Designing a minibinder against a Vibrio HEPN domain-containing protein

The target is a HEPN domain-containing protein from Vibrio, and the sequence shown may be just one domain of it.

Target: MINKQFDDMSVNPRYWQNKSRDLFRSARVLWKAMKEDSSLSVSCYATYKMLMGMSFEALLKGLLISSQEVAISDLATHNLVELAKDSGLNLTKNENKIFTVLTDYILWAGKYPIPKNSRQLQQHRTTTSVTEQRKVKFGDLDVNEPNGALDFDNLKPMWLKISKMY

Starting binder, 72 residues: SLERIIERLIHAFRSLPPEELKKFLEEVLKQMGIKDDDEIRRLAEEVVELYERDRAEAAEAFIEFLKHLEAR

Structure prediction before any mutation:
Amino acid sequence: MINKQFDDMSVNPRYWQNKSRDLFRSARVLWKAMKEDSSLSVSCYATYKMLMGMSFEALLKGLLISSQEVAISDLATHNLVELAKDSGLNLTKNENKIFTVLTDYILWAGKYPIPKNSRQLQQHRTTTSVTEQRKVKFGDLDVNEPNGALDFDNLKPMWLKISKMY
Amino acid sequence: SLERIIERLIHAFRSLPPEELKKFLEEVLKQMGIKDDDEIRRLAEEVVELYERDRAEAAEAFIEFLKHLEAR
Repeated sequence: MINKQFDDMSVNPRYWQNKSRDLFRSARVLWKAMKEDSSLSVSCYATYKMLMGMSFEALLKGLLISSQEVAISDLATHNLVELAKDSGLNLTKNENKIFTVLTDYILWAGKYPIPKNSRQLQQHRTTTSVTEQRKVKFGDLDVNEPNGALDFDNLKPMWLKISKMY
Repeated sequence: SLERIIERLIHAFRSLPPEELKKFLEEVLKQMGIKDDDEIRRLAEEVVELYERDRAEAAEAFIEFLKHLEAR
């Protein structure tokens, strides 16, 4: 019966971990393609960040379910920092910044060109600049370049750490 | 190195406003050895026009152009 199957799945944190792993693997496939193709590295980066964010969201929701009894309504948030705190994680400052950026990609930045208002756009640009970019000199220009904080190889250890807490 | 310039270009092509992208492309062209300022401005403008239609295609085209210049 579908109601029994739903109830059984809803309390089993492994379904959430498995969903998270699927998303994590999807992001890895995209990252590899991006490293091999400049065109995809341009066009797919936002989608890559969204998939990683969604992977962490599922992983943290499963961890929350495994650690305490929660209602499905308690899992309505997409805020990775809030989910991590509720799951008992102590995020470093850098991990907090990473989850703040990835939360934006879950909510809008992976799907839409703009958020609901200009204040959210400005906040997003500030957060991404602080978290994943550094300023460098290039001739007479100051330019931003990625600092590697959101590279797959940097996010993978975070994912593995959380997955082992189950 | 050219690899480092390409990494910065990919980042720029993801989201820079066209005016900022144009300035960055002009500096790249200068560093690759093009001396004619009118040619630099024309090439950068052509790439920005493509960028406004298709960011990924513009990045690929410009990066392939740079690789051709280095191979000479």

The target's site includes a small, mostly polar patch running from D37 to S43 around hydrophobic V42, nearby helical residues such as K49 and T128, and a stretch of strand and loop from Q133 to P146. The binder meets it with helices 1, 2 and 4.

Every structure and effect on binding here is computed, not measured. Each variant modifies the baseline, the best design up to that point. Changes always refer to the binder.

Would R8I, S15Y and A56G strengthen the binder's grip?

Prediction: No, binding stays roughly where it was. In helix 1, I8 gives up arginine's salt bridge to target E145, while Y15 reaches further than serine, hydrogen-bonding to target K49 and E132. In helix 4, G56 only grazes target S39 and V42, where alanine rested. Gains and losses may cancel, and the baseline stands.

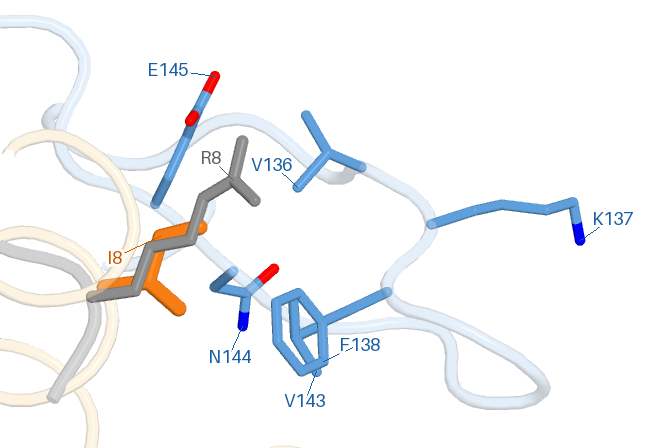
R8I near target V143, N144 and E145, with the old side chain gray, the new one orange and target residues blue. These views use one predicted model apiece and draw its polar contacts as dashes; a bond that most other predictions lack is treated as absent in the text.

Is the variant with F24Y and A56V an improvement over the baseline?

Prediction: No, it's a large step backward. In helix 2, F24 lies against target F138, L141 and V143; tyrosine loses L141, and its hydroxyl may suit this greasy patch poorly. The bulkier V56 trades target V42 for S43. Either change could be responsible.

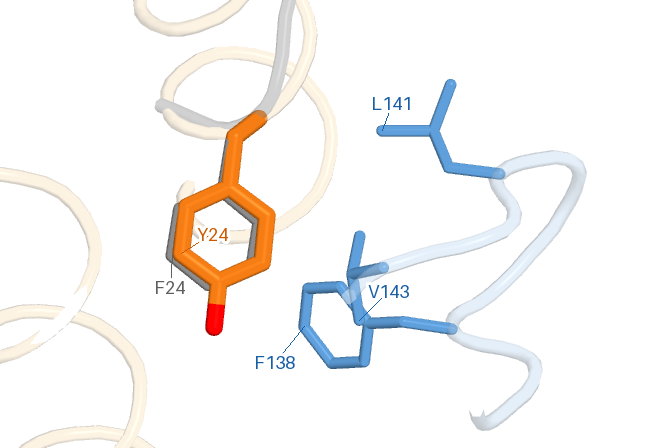
F24Y beside target F138, L141 and V143.

Verdict on F13L, E27T and V28M?

Prediction: Strongly detrimental. L13 still meets target V42, and T27 and M28 still meet F138, though position 27 exchanges G139 for L141. Elsewhere, binder F24 loses L141 and A56 loses V42, so the reshaped side chains may disturb their neighbors' fit.

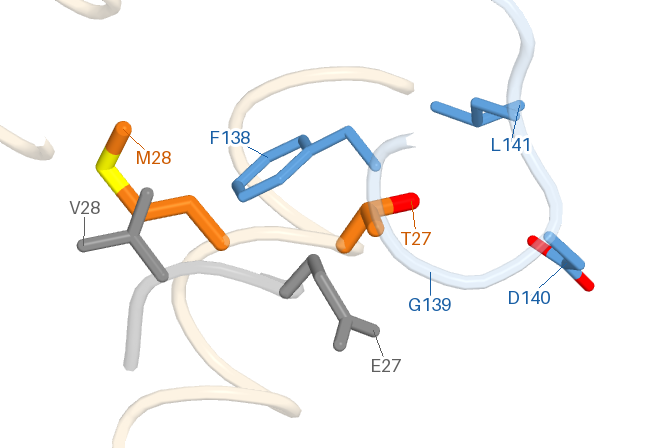
E27T and V28M near target F138, G139 and L141.

Tell me plainly whether A56Y with E60D helps or harms binding.

Prediction: Harms, badly. Y56 puts a large ring against target V42 and S43, losing alanine's contact with S39. D60 gains hydrogen bonds to target S38 and the S39 backbone, but sits close to the similarly negative D37. Crowding and repulsion could outweigh those bonds.

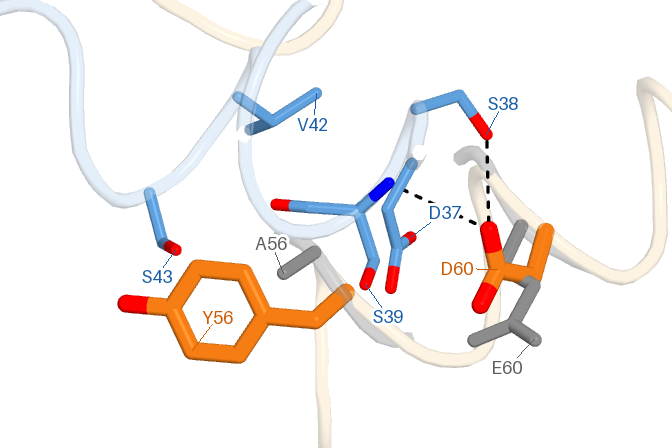
A56Y and E60D near target D37, S38, S39, V42 and S43.

Do E27H and I63A do anything to binding at all?

Prediction: Yes, they weaken it. H27 hydrogen-bonds to the target's F138 backbone and moves from G139 to L141, which binder F24 then loses. A63 gives up a faint touch on target S38. Histidine may displace useful packing, though its effect isn't isolated.

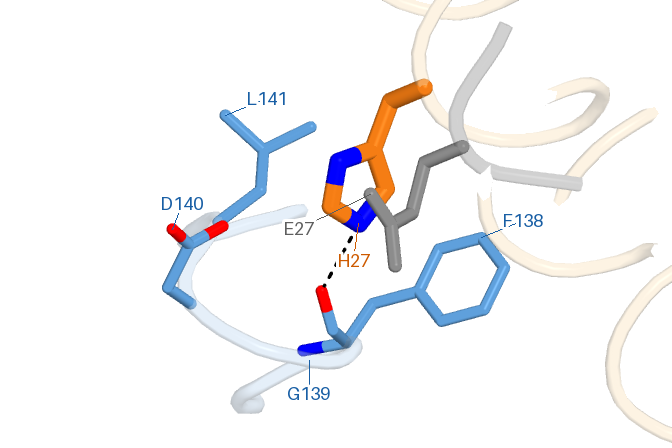
E27H beside target F138, G139 and L141.

Would R55F and A56V tighten the grip?

Prediction: No, they weaken it greatly. Both original helix 4 residues rest against target V42, but the variant cannot be placed reliably, so its contacts offer no explanation. Notably, valine at 56 has again accompanied a steep decline.

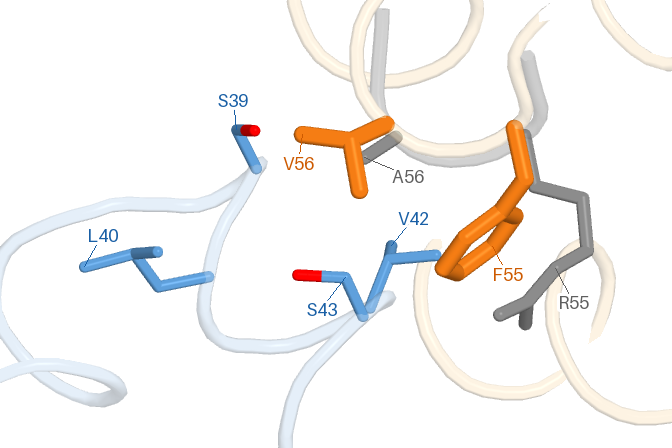
A56V and R55F near target S39, V42 and S43, with the variant laid onto the earlier design's pose.

Is the H11E and S15Y variant an improvement over the baseline?

Prediction: Yes, an improvement. In helix 1, E11 keeps histidine's contacts with target Q133, N144 and P146 and adds a hydrogen bond to Q133, whose amide is a natural partner for a carboxylate. Y15 hydrogen-bonds to target K49 and leans on T128, where serine made no lasting contact. Tyrosine brought no net gain in its earlier combination, so the credit belongs to the pair. Both changes enter the baseline.

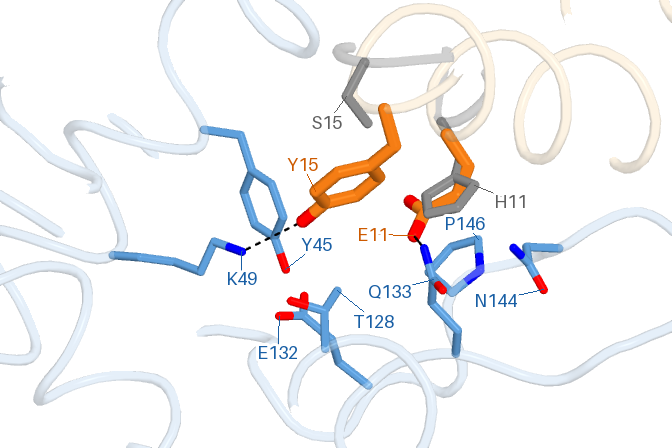
H11E and S15Y near target K49, T128, Q133, N144 and P146.

Verdict on I6E, E7L and E27D?

Prediction: Detrimental. E6 and L7 only brush target S38 and P146, respectively, and the shorter D27 keeps F138 and L141 but loses G139. Removing E7's like-charge encounter with target E145 ought to be welcome, so the contacts explain this decline only in part.

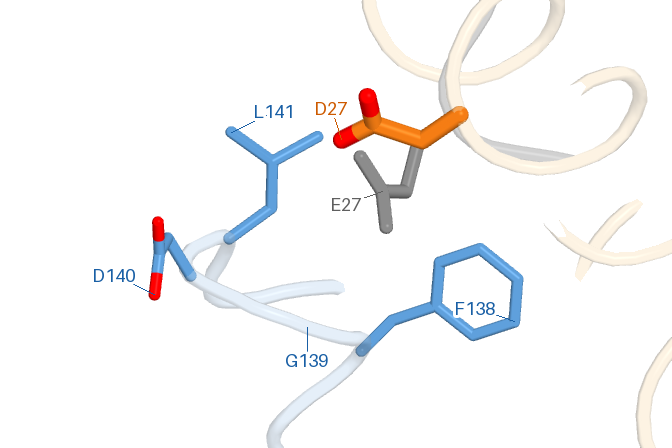
E27D near target F138, G139 and L141.

Plainly, do R8L, Y15S and E60R help or harm binding?

Prediction: Neither, really. L8 replaces the salt bridge to target E145 with nonpolar contact along F138, V143 and E145. S15 forfeits tyrosine's hold on target K49 and T128, while R60 removes a negative charge near D37 but hardly reaches S39. These effects may offset one another, and the baseline is unchanged.

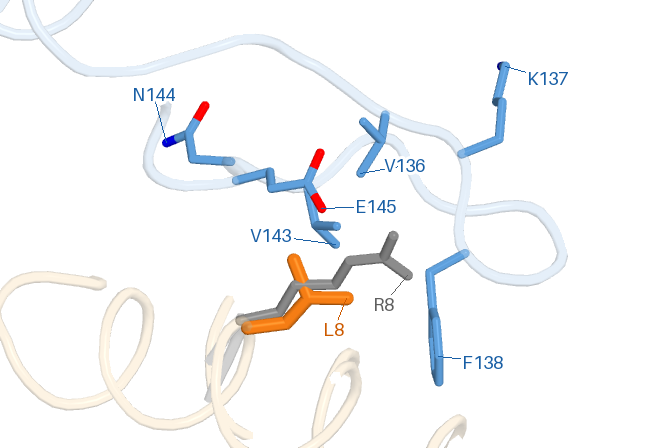
R8L beside target F138, V143 and E145.

Do R8K, I10H and A59S affect binding at all?

Prediction: Yes, they weaken it sharply. K8 preserves the salt bridge to target E145, and S59, like alanine, only skims V42. In helix 1, H10 adds hydrogen bonds to target S38 and S41, where isoleucine simply rested, while binder A56 loses V42. Burying a polar ring may cost more than its bonds return.

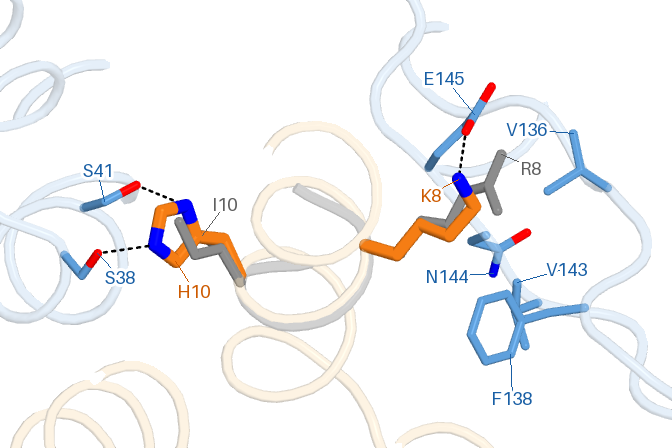
R8K and I10H near target S38, S41, V143 and E145.

Would I10M, E11W and E57K give a firmer grip?

Prediction: No, a much weaker one. M10 slides from target S41 to V42. W11 loses the hydrogen bond to target Q133 and the contact with P146, touching V143 instead, and K57 adds only a glancing contact with S39. A bulky indole seems a poor substitute for glutamate here, though it isn't tested alone.

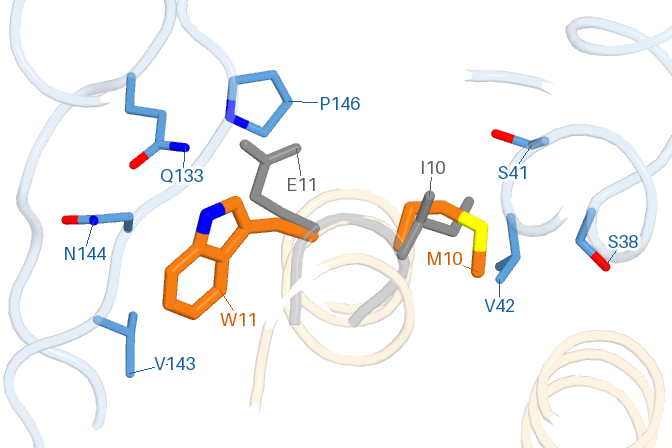
E11W and I10M near target S41, V42, Q133, V143 and P146.

Does the variant with F13V, R14M and Q31L improve on the baseline?

Prediction: No, it's a long step backward. In the baseline, F13 meets target V42, Q31 meets F138, and R14 hydrogen-bonds to the side chain and backbone of S41 while lying against Y45. Methionine cannot donate those bonds, but the variant's placement is too uncertain to establish a cause.

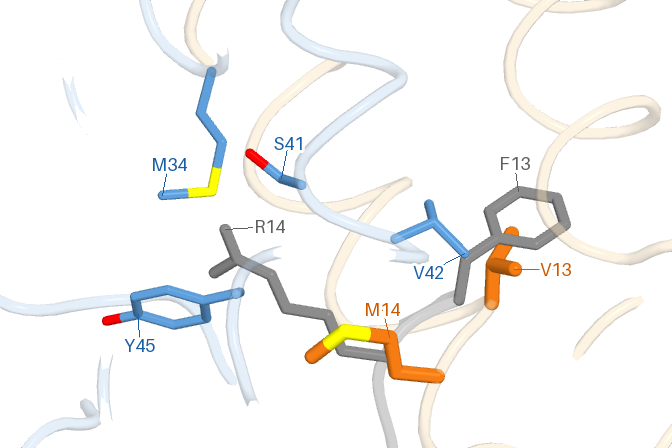
R14M and F13V near target S41, V42 and Y45.

Verdict on R14I and A56D?

Prediction: Severely detrimental. I14 touches target V42 but abandons S41 and Y45, and binder Y15 loses its hydrogen bond to K49. D56 makes only marginal contact with target V42 and S43. Arginine may help seat this end of helix 1, although the new charge at 56 could share the blame.

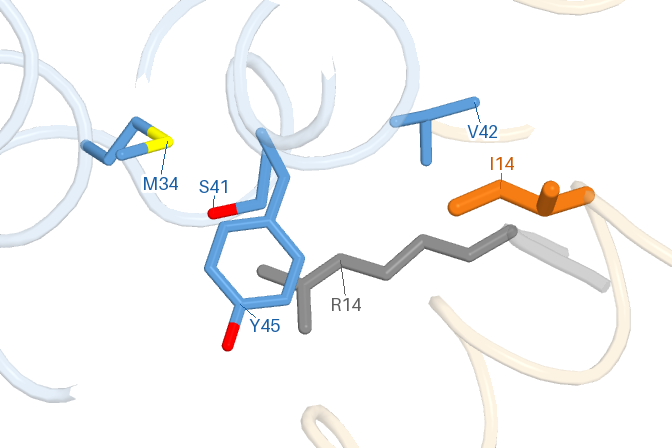
R14I near target S41, V42 and Y45.

Tell me plainly: do I10F and E60R help or harm?

Prediction: They harm binding greatly. F10 loses isoleucine's contacts with target S38 and S41, while R60 stays against S39. The whole binder shifts, moving its I5 from target F138 to E145. Since E60R also appeared in a neutral variant, the large ring at 10 is the likelier cause.

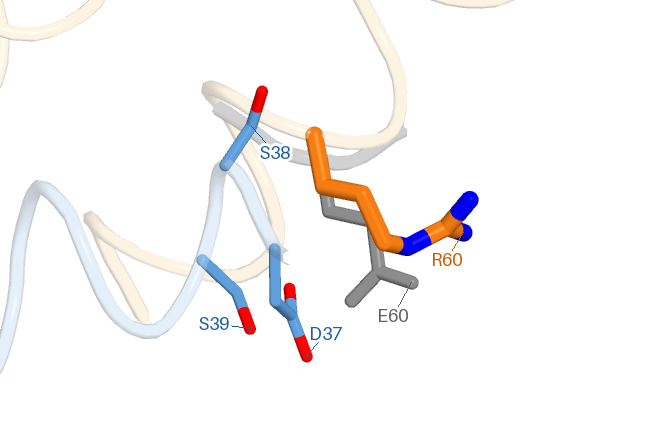
E60R near target D37, S38 and S39.

Do R8I, A56G and E60K do anything to binding?

Prediction: Yes, they strengthen it. K60 turns repulsion from target D37 into a salt bridge. G56, with no side chain, hydrogen-bonds through its backbone to target S39, and binder R14 regains V42. I8 lies against target V143 and E145 without arginine's salt bridge. R8I and A56G appeared earlier in a neutral variant, which makes lysine an attractive explanation, but the background differs too. All three changes join the baseline.

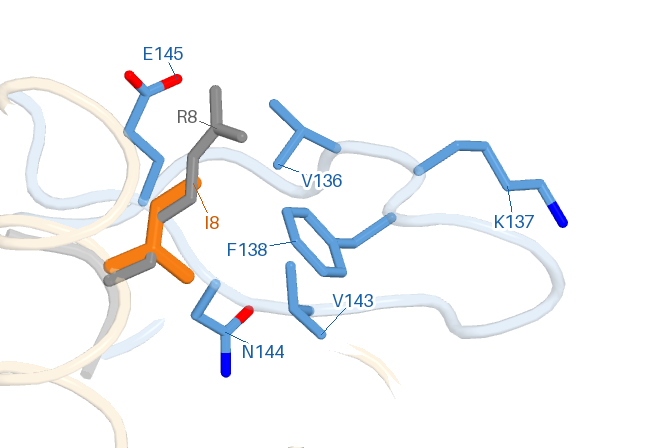
R8I beside target V143, N144 and E145.

Would R14N, E27R and I63L strengthen the grip?

Prediction: No, they loosen it drastically. The short N14 hydrogen-bonds to the target's V42 backbone but lets go of S41 and Y45. R27 keeps L141 while losing F138 and G139, and binder F24 loses F138 too. L63, like isoleucine, just grazes target S38. Both ends of the interface appear to suffer.

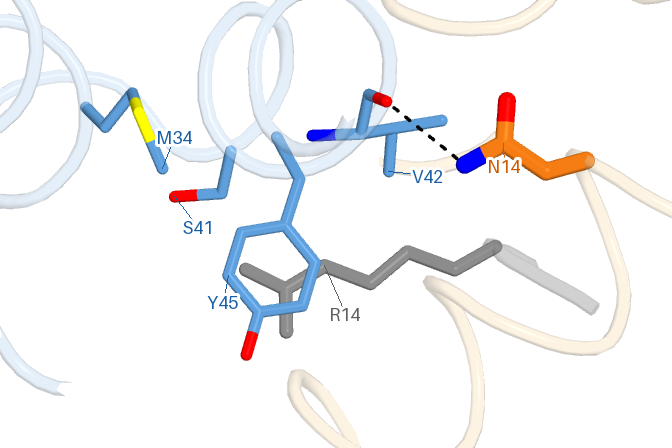
R14N near target S41, V42 and Y45.

Is the R4L and G56R variant an improvement over the baseline?

Prediction: No, it's a step backward. In helix 1, L4 surrenders the salt bridge to target E145. R56 hydrogen-bonds to target S39, touches L40 and S43, and forms a salt bridge with D37, but binder K60 loses its own bridge there. Arginine may merely take over lysine's partner, leaving the loss at position 4 unpaid.

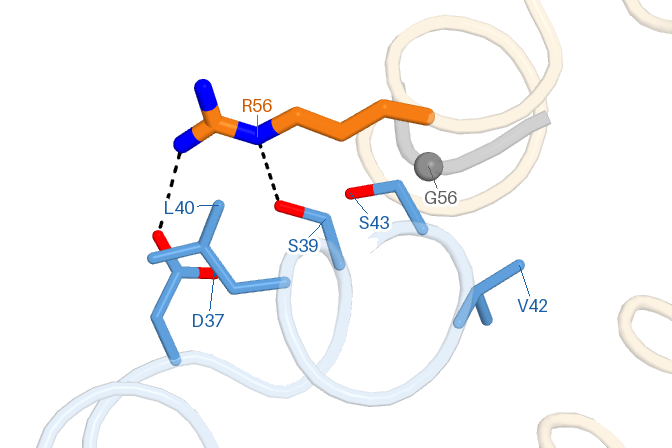
G56R near target D37, S39, L40 and S43.

The best design overall carries R8I, H11E, S15Y, A56G and E60K. It is predicted to bind far better than the start, with a confidently modelled interface.

Final binder: SLERIIEILIEAFRYLPPEELKKFLEEVLKQMGIKDDDEIRRLAEEVVELYERDRGEAAKAFIEFLKHLEAR

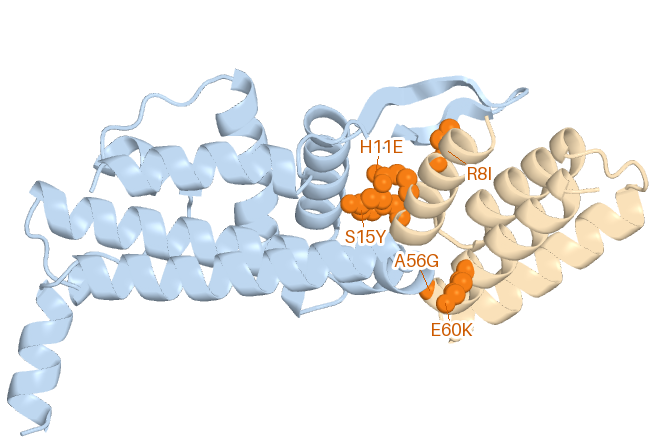
The final complex, with the target pale blue, the binder pale orange and side chains that differ from the start as orange spheres.

What does this target want from a binder? Because the changes came in groups, preferences at single positions are inferences. On helix 1, the predictions favor arginine at 14 to hold target S41 and Y45, glutamate at 11 for Q133, tyrosine at 15 for K49 and T128, and isoleucine at 10 and phenylalanine at 13 against S41 and V42. Position 8 can be aliphatic, with binder R4 supplying the salt bridge to target E145.

Around target F138, L141 and V143, the predictions favor keeping the binder's original I5, F24, E27, V28 and Q31. On helix 4, they favor R55 against target V42, glycine or alanine at 56, and lysine at 60 opposite D37.

They disfavor replacing binder R14 or E27, rings or methionine at 10, tryptophan at 11, and anything larger than alanine at 56. Extra hydrogen bonds are no guarantee of a predicted gain, especially when neighboring residues lose their contacts.